Case study: a three-helix minibinder on the P30 to F53 surface of a DUF952 domain protein

The target is a DUF952 domain-containing protein from the fungus Umbelopsis, and the binder is a minibinder of 63 residues.

Target sequence: MVDQAYLYKIILPDSAFIEQSPASQFEPTPFDVASGFVHLSTAQQTPNTANRFFSSNEAIWVLKIKSAHIASNIKWEMVTHSDDGSNDSFPHLFGTFSVADVADVAKLNKAEDGTWVFPQGWLQ
Starting binder sequence: RALYYYEQFLQFLENNKDEEAREKYKKILKKIEEKYENGKIPEEEAEKALLKYMKEFLKKYPW

The two are predicted to dock like this:
Amino acid sequence: MVDQAYLYKIILPDSAFIEQSPASQFEPTPFDVASGFVHLSTAQQTPNTANRFFSSNEAIWVLKIKSAHIASNIKWEMVTHSDDGSNDSFPHLFGTFSVADVADVAKLNKAEDGTWVFPQGWLQ
Amino acid sequence: RALYYYEQFLQFLENNKDEEAREKYKKILKKIEEKYENGKIPEEEAEKALLKYMKEFLKKYPW
């Protein structure tokens, strides 16, 4: 079992969800629906996921989610990355989360090389 | 709803570095969108088709 205080969801900018009441649930993205689970990442995985799958987007936000609130619905499943063949175990959420589960939001900027910049110490 | 799924998939394809895969799925998406816009398939059928191809794509490019 991986001991992660937070798990992270990369989204396109959308203030409608985060501005709702604490009980309001995150609507799975079309890709989450297609997969059958909500895609999440660890702190260590989030930069590479952002750069692998969101590199051409103009802007992204990252939701920092309290893992204790959703842990019972997470399956850690092995993924082989198509670009380099590396393997990693990703947290797949079979369910969703609420506004109350979100501890923080980062609105990211790109570095000169086109990669996403995270505030120092924000990924925990 | 079908247009939202179409737009999300199209944006996601632009992030994929495999040009052959991008062109393949862009052609598939365009055909689905044209059928929906021309009234040849209902929204529910367009959504199911989009989800089917999204699932196929995610098996090749998972995380």

Every structure described here is a computed model, and every verdict on binding is a prediction drawn from a score of the modelled interface, not a measurement.

The target site combines a greasy patch with a polar rim. P30, F31, V33 and A34 of the target lie on a helix and offer mostly nonpolar surface. Nearby are target F53 and F54, followed by the polar loop residues S55, S56 and N57. A third region, around target H39, T49, V79, F90 and H92, mixes aromatic and polar groups.

The starting binder meets this site with two helices and its C-terminal tail. On its helix 1, Y4, Y5 and Q8 rest on target P30, F9 on F31, and F12 on F31 and F53. Binder N15, near the end of that helix, hydrogen-bonds to the target's 53 to 57 stretch. From helix 3, binder L51, M54 and L58 cover the P30 to A34 patch. In the tail, Y61 touches target S82, P62 touches V79, and W63 lies against H39, T49, F53 and F90 while its backbone hydrogen-bonds to H39 and H92.

The first mutant carries two replacements in helix 1 of the binder, Y to E at position 4 and F to L at position 12. It is inferior by the score, so the starting design remains the parent. E4 still touches target P30, but L12 meets only F31, where F12 also reached F53. F9 loses its contact with F31 as well. The shorter side chain at 12 probably covers less of the target's aromatic surface, although the pair cannot be separated here.

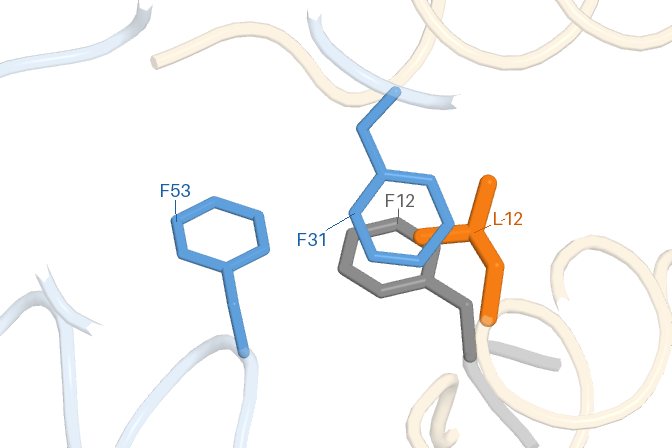
Close-up of F to L at position 12 of the binder, with the old side chain in gray, the new one in orange and target residues F31 and F53 in blue. Each close-up shows one of several predicted models, with close polar atoms joined by dashes; the text follows the consensus of the predictions, so the two can differ.

The next mutant has one replacement, W to Y at position 63, the binder's last residue. Predicted affinity is essentially unchanged, and the parent stays. Y63 keeps the backbone hydrogen bonds to target H39 and H92 and still lies against H39, T49 and F53, giving up only F90. A smaller aromatic ring that preserves most of these contacts is a likely reason for the even result.

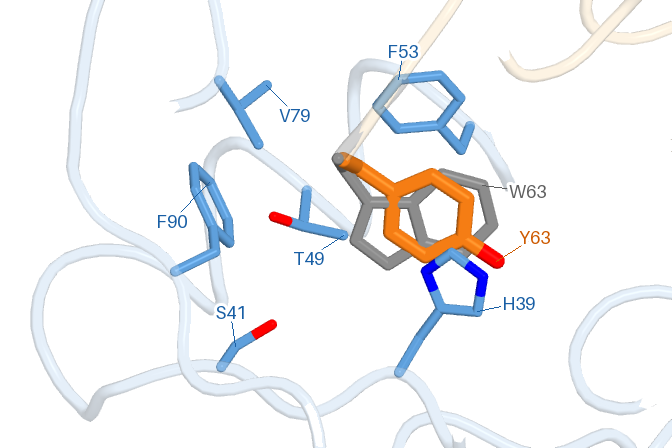
Close-up of W to Y at position 63 of the binder, beside target residues H39, S41, T49, F53, V79 and F90.

At the same position, W to T replaces the aromatic ring with a small polar side chain. The predicted effect is negative, and the parent is kept. T63 forms a side-chain hydrogen bond to target H39 and touches F53, but the backbone hydrogen bonds to H39 and H92 disappear, as does the packing against H39, T49 and F90. Neighbouring P62 also loses target V79. Extra hydrogen bonds from binder N15 to S55 and S56 do not make up the difference, presumably because T is too small to fill the space left by W.

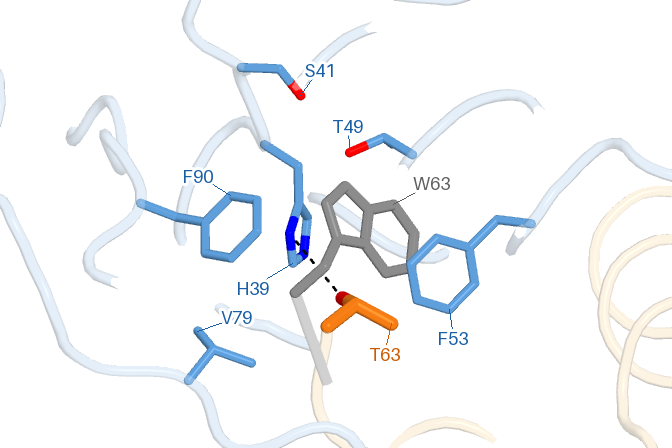
Close-up of W to T at position 63 of the binder, beside target residues H39, S41, T49, F53, V79 and F90.

Position 12 returns with another replacement, F to M. This mutant is superior by the score and becomes the new parent. M12 touches the same target residues as F12, namely F31 and F53, and binder Q11 now also touches N57. A long, flexible, nonpolar chain may settle between the two target rings more easily than a rigid ring does, but the contact lists alone do not prove it.

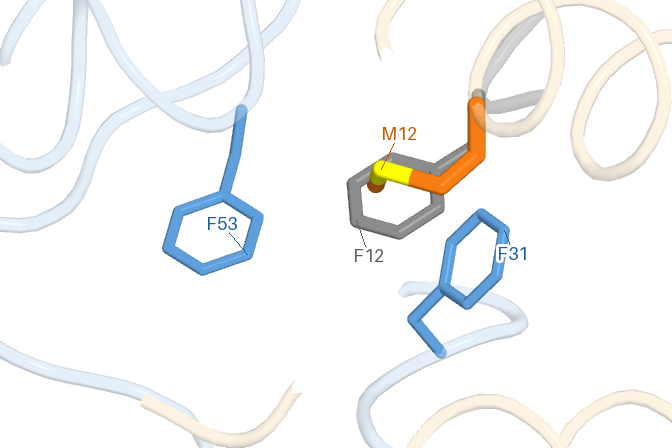
Close-up of F to M at position 12 of the binder, beside target residues F31 and F53.

Now F to Y at position 9, on helix 1, is combined with K to L at position 55, on helix 3. Predicted affinity decreases, and the M12 parent stands. Y9 leaves target F31 for P30, where its side chain hydrogen-bonds to the backbone. L55 adds little, grazing A34 and S35 much as K55 grazed A34. Binder M54 meanwhile loses its contacts with P30, F31 and A34. The loss of nonpolar cover over this patch plausibly outweighs the new hydrogen bond; which replacement causes it is not resolved.

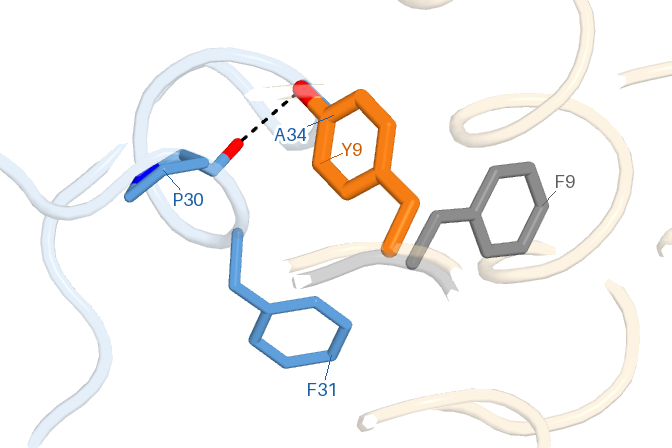
Close-up of F to Y at position 9 of the binder, beside target residues P30, F31 and A34.

Another double mutant joins Q to N at position 11 with W to F at position 63. It is predicted to be damaging, and the parent is unchanged. N11 exchanges a packing contact with target N57 for a hydrogen bond to it. F63 keeps its backbone hydrogen bond to H39 but loses the one to H92, along with the contacts to T49 and F90, and binder M54 no longer touches A34. The thinner set of contacts at the tail is a likely contributor, though the two replacements are not tested apart.

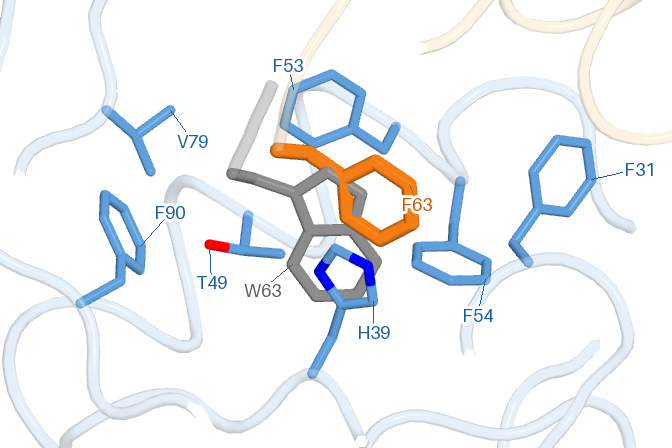
Close-up of W to F at position 63 of the binder, beside target residues F31, H39, T49, F53, F54, V79 and F90.

The following mutant pairs E to D at position 14 with L to D at position 51. The predicted effect is strongly negative, and the parent is retained. D14 gains a backbone hydrogen bond to target S56, and binder Q11 and N15 gain hydrogen bonds to N57 and S55. On helix 3, however, L51 had rested on V33 and A34, whereas D51 only grazes A34, and M54 loses A34 too. A charged group facing this nonpolar patch is the probable main cost, with the share due to position 14 unknown.

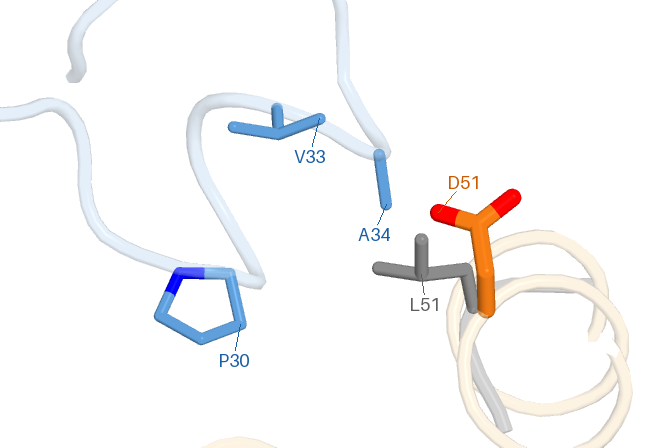
Close-up of L to D at position 51 of the binder, beside target residues P30, V33 and A34.

Next, N to G at position 15 is made together with L to Y at position 58. The combination is predicted to be tolerated, with no clear change, and the parent carries on. G15 has no side chain to hydrogen-bond with, and merely skims target S55 and S56. Q11 takes up hydrogen bonds to S56 instead. Y58 shifts from F31 to S35, F37 and H39, while binder F57 moves onto F31. Losses and gains may roughly cancel, but the pair hides the effect of each replacement.

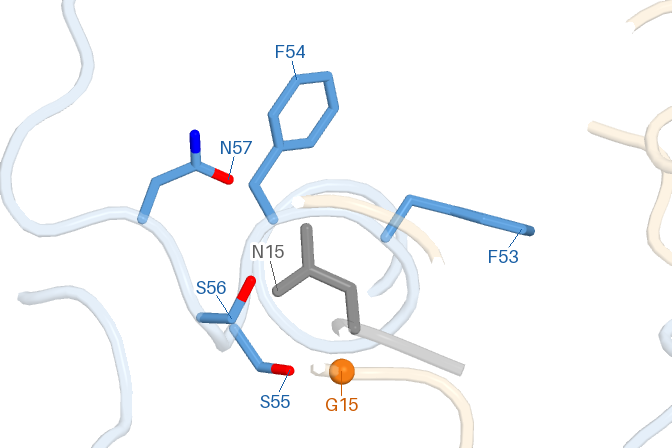
Close-up of N to G at position 15 of the binder, beside target residues F53, F54, S55, S56 and N57.

Position 15 is changed again, N to L, alongside Y to V at position 61 in the tail. Predicted affinity decreases sharply, and the parent holds. The model does not place this mutant reliably on the target, so its contacts cannot be read. What is removed is clearer: N15 hydrogen-bonds to the target's loop, and L cannot do so through its side chain. That mismatch may contribute, as may the loss of Y61, which touches S82 in the parent.

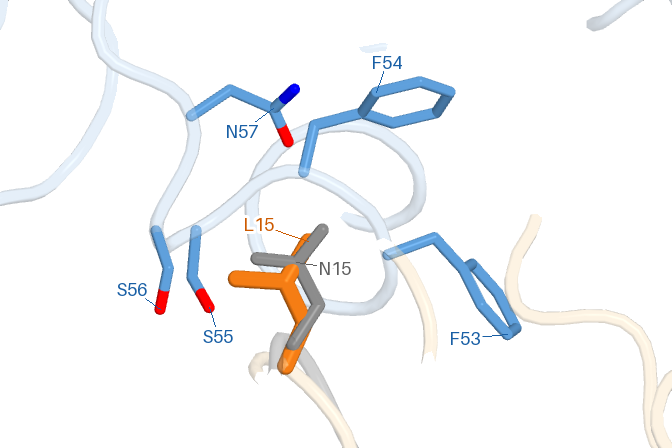
N to L at position 15 of the binder, with the mutant laid onto the earlier design's pose beside target residues F53, F54, S55, S56 and N57.

A single replacement, M to I at position 12, comes next. The mutant is inferior by the score, leaving M12 in the parent. I12 keeps target F31 but loses F53, even though W63 gains contact with F31 and both Q11 and N15 gain hydrogen bonds on the loop. The shorter, branched side chain probably cannot span the two aromatic residues as M does.

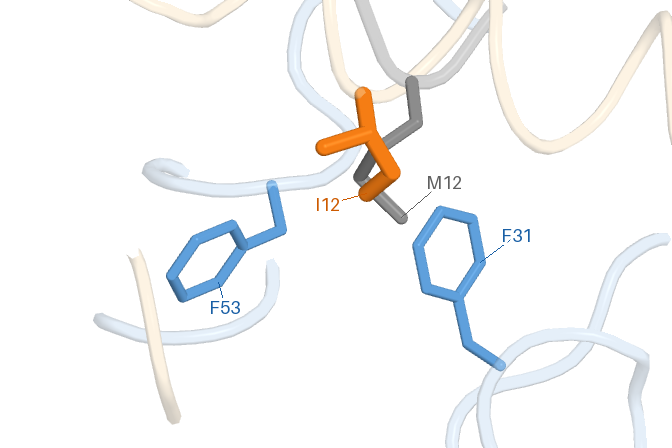
Close-up of M to I at position 12 of the binder, beside target residues F31 and F53.

On helix 3, L to D at position 58 puts a charge where a nonpolar side chain had been. It is predicted to be tolerated, scoring about level with the parent, which is not replaced. D58 gives up target F31 and hydrogen-bonds to S35 and H39, and binder F57 moves onto F31. In exchange, W63 loses its backbone hydrogen bond to H39 and Q11 its contact with N57. The new polar partners plausibly offset the lost nonpolar contact.

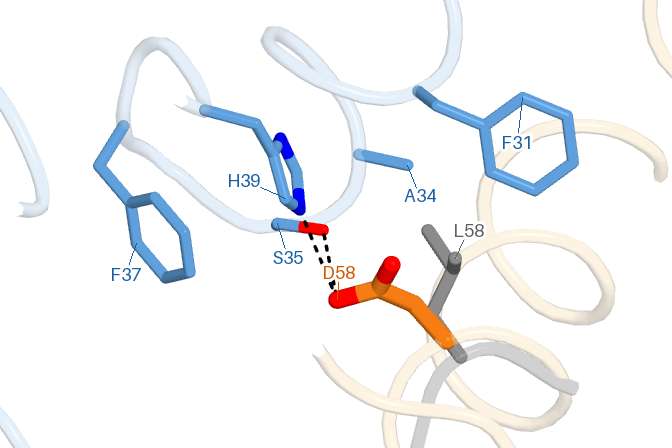
Close-up of L to D at position 58 of the binder, beside target residues F31, A34, S35, F37 and H39.

The next mutant changes only position 15, N to S. The predicted effect is positive, and S15 enters the parent. Its side chain still hydrogen-bonds to the backbone of target F53, S55 and S56, and now also to the side chains of S55 and S56, while the hydrogen bond to N57 goes. Around it, Q8 reaches L12 of the target and M12 reaches F54, though M54 loses A34. A small polar side chain seems to suit this crowded, polar loop.

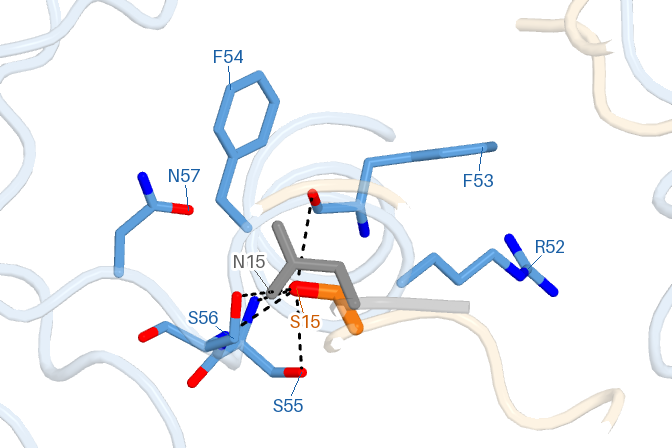
Close-up of N to S at position 15 of the binder, beside target residues R52, F53, F54, S55, S56 and N57.

F to M at position 9 then tests a flexible chain in place of a ring. Predicted affinity decreases, and F9 stays in the parent. F9 rests firmly on target F31, while M9 only grazes it, with no other change in contacts. An aromatic side chain probably covers F31 better from this position.

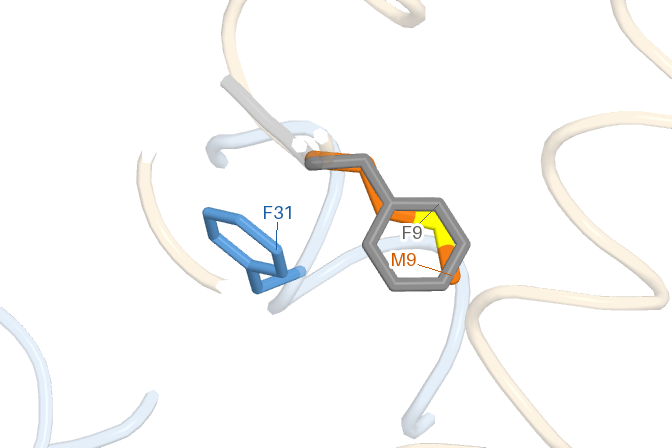
Close-up of F to M at position 9 of the binder, beside target residue F31.

Two replacements arrive together in the following mutant: Q to Y at position 8 and W to Y at position 63. It is superior by the score and becomes the parent. Y8 keeps target L12 and P30 and adds T29 and F31. Y63 retains its backbone hydrogen bonds to H39 and H92 but gives up F53's neighbour F54, as well as F90. Binder M54 regains A34 and F57 gains F31. The broader aromatic surface at position 8 is a plausible source of the gain, since W to Y at 63 was neutral alone in an earlier parent, but the pair itself does not settle the matter.

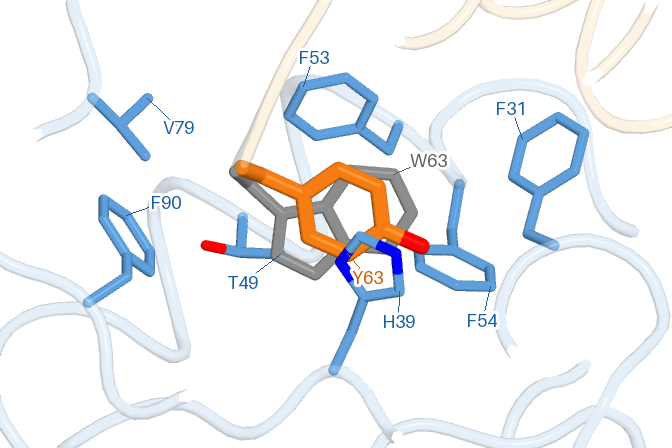
Close-up of W to Y at position 63 of the binder, beside target residues F31, H39, T49, F53, F54, V79 and F90.

Y to G at position 8 strips that side chain away. The replacement is predicted to be severely damaging, and Y8 remains. G8 only grazes target F31, losing L12, T29 and P30; M12 also lets go of F54, and M54 of A34. Losing a large aromatic side chain likely uncovers much of this surface, and G may also loosen the helix.

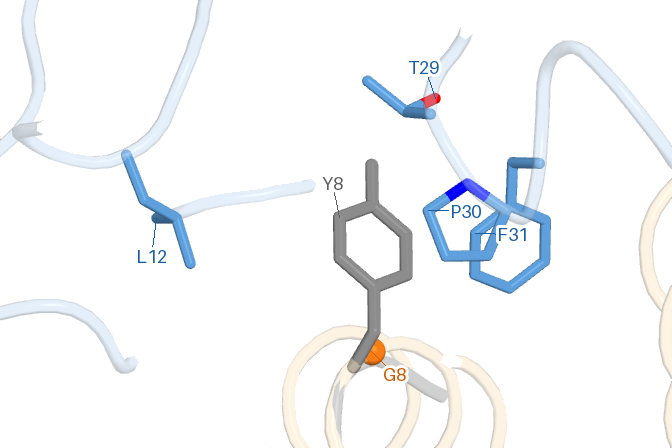
Close-up of Y to G at position 8 of the binder, beside target residues L12, T29, P30 and F31.

At position 51 on helix 3, L to A shortens a nonpolar side chain without adding charge. The mutant is predicted to bind less well, and the parent keeps L51. Where L51 covers target V33 and A34, A51 merely brushes A34. The likely reason is size: A is nonpolar but too short to fill the space.

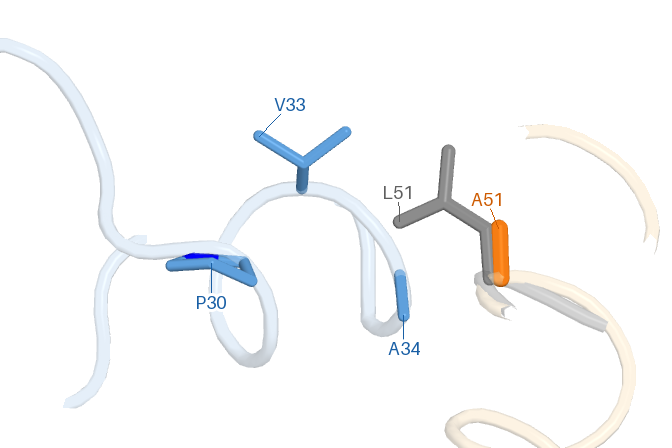
Close-up of L to A at position 51 of the binder, beside target residues P30, V33 and A34.

The best design overall is therefore the parent carrying Y8, M12, S15 and Y63, and its predicted affinity is far better than that of the starting binder.

Final binder sequence: RALYYYEYFLQMLESNKDEEAREKYKKILKKIEEKYENGKIPEEEAEKALLKYMKEFLKKYPY

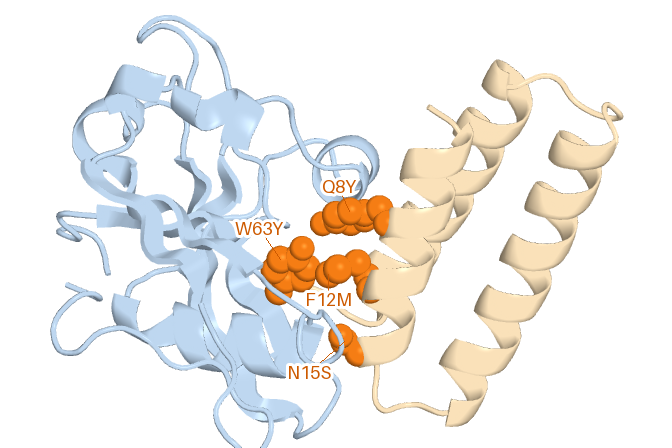
The whole final complex, with the target in pale blue, the binder in pale orange and the side chains that differ from the start shown as orange spheres.

For this target, the predictions favor a binder that covers the P30 to A34 helix with nonpolar and aromatic side chains while meeting the S55 to S56 loop with something small and polar. At position 8, a large aromatic such as Y is favored over G, and probably over Q. Position 9 favors F, which stays on target F31; M loses ground there, and Y does so in a pair. Position 12 favors M, long enough to touch both F31 and F53, over F and I, and L also fares worse in a pair. Position 51 needs a nonpolar side chain of L's size: A is too small, and D looks worse still, though it was tested alongside another change.

At position 15 the predictions favor S over N. G is tolerated in combination, while L appears in a mutant that fails badly, so a bulky nonpolar side chain there is best avoided. The tail position 63 favors W or Y, which keep the backbone hydrogen bonds to target H39 and H92; T is worse, and F is worse in a pair. Position 58 is more forgiving, accepting D alone and Y in combination. Binder M54 and P62 also touch the target but are never replaced, so their own importance remains open.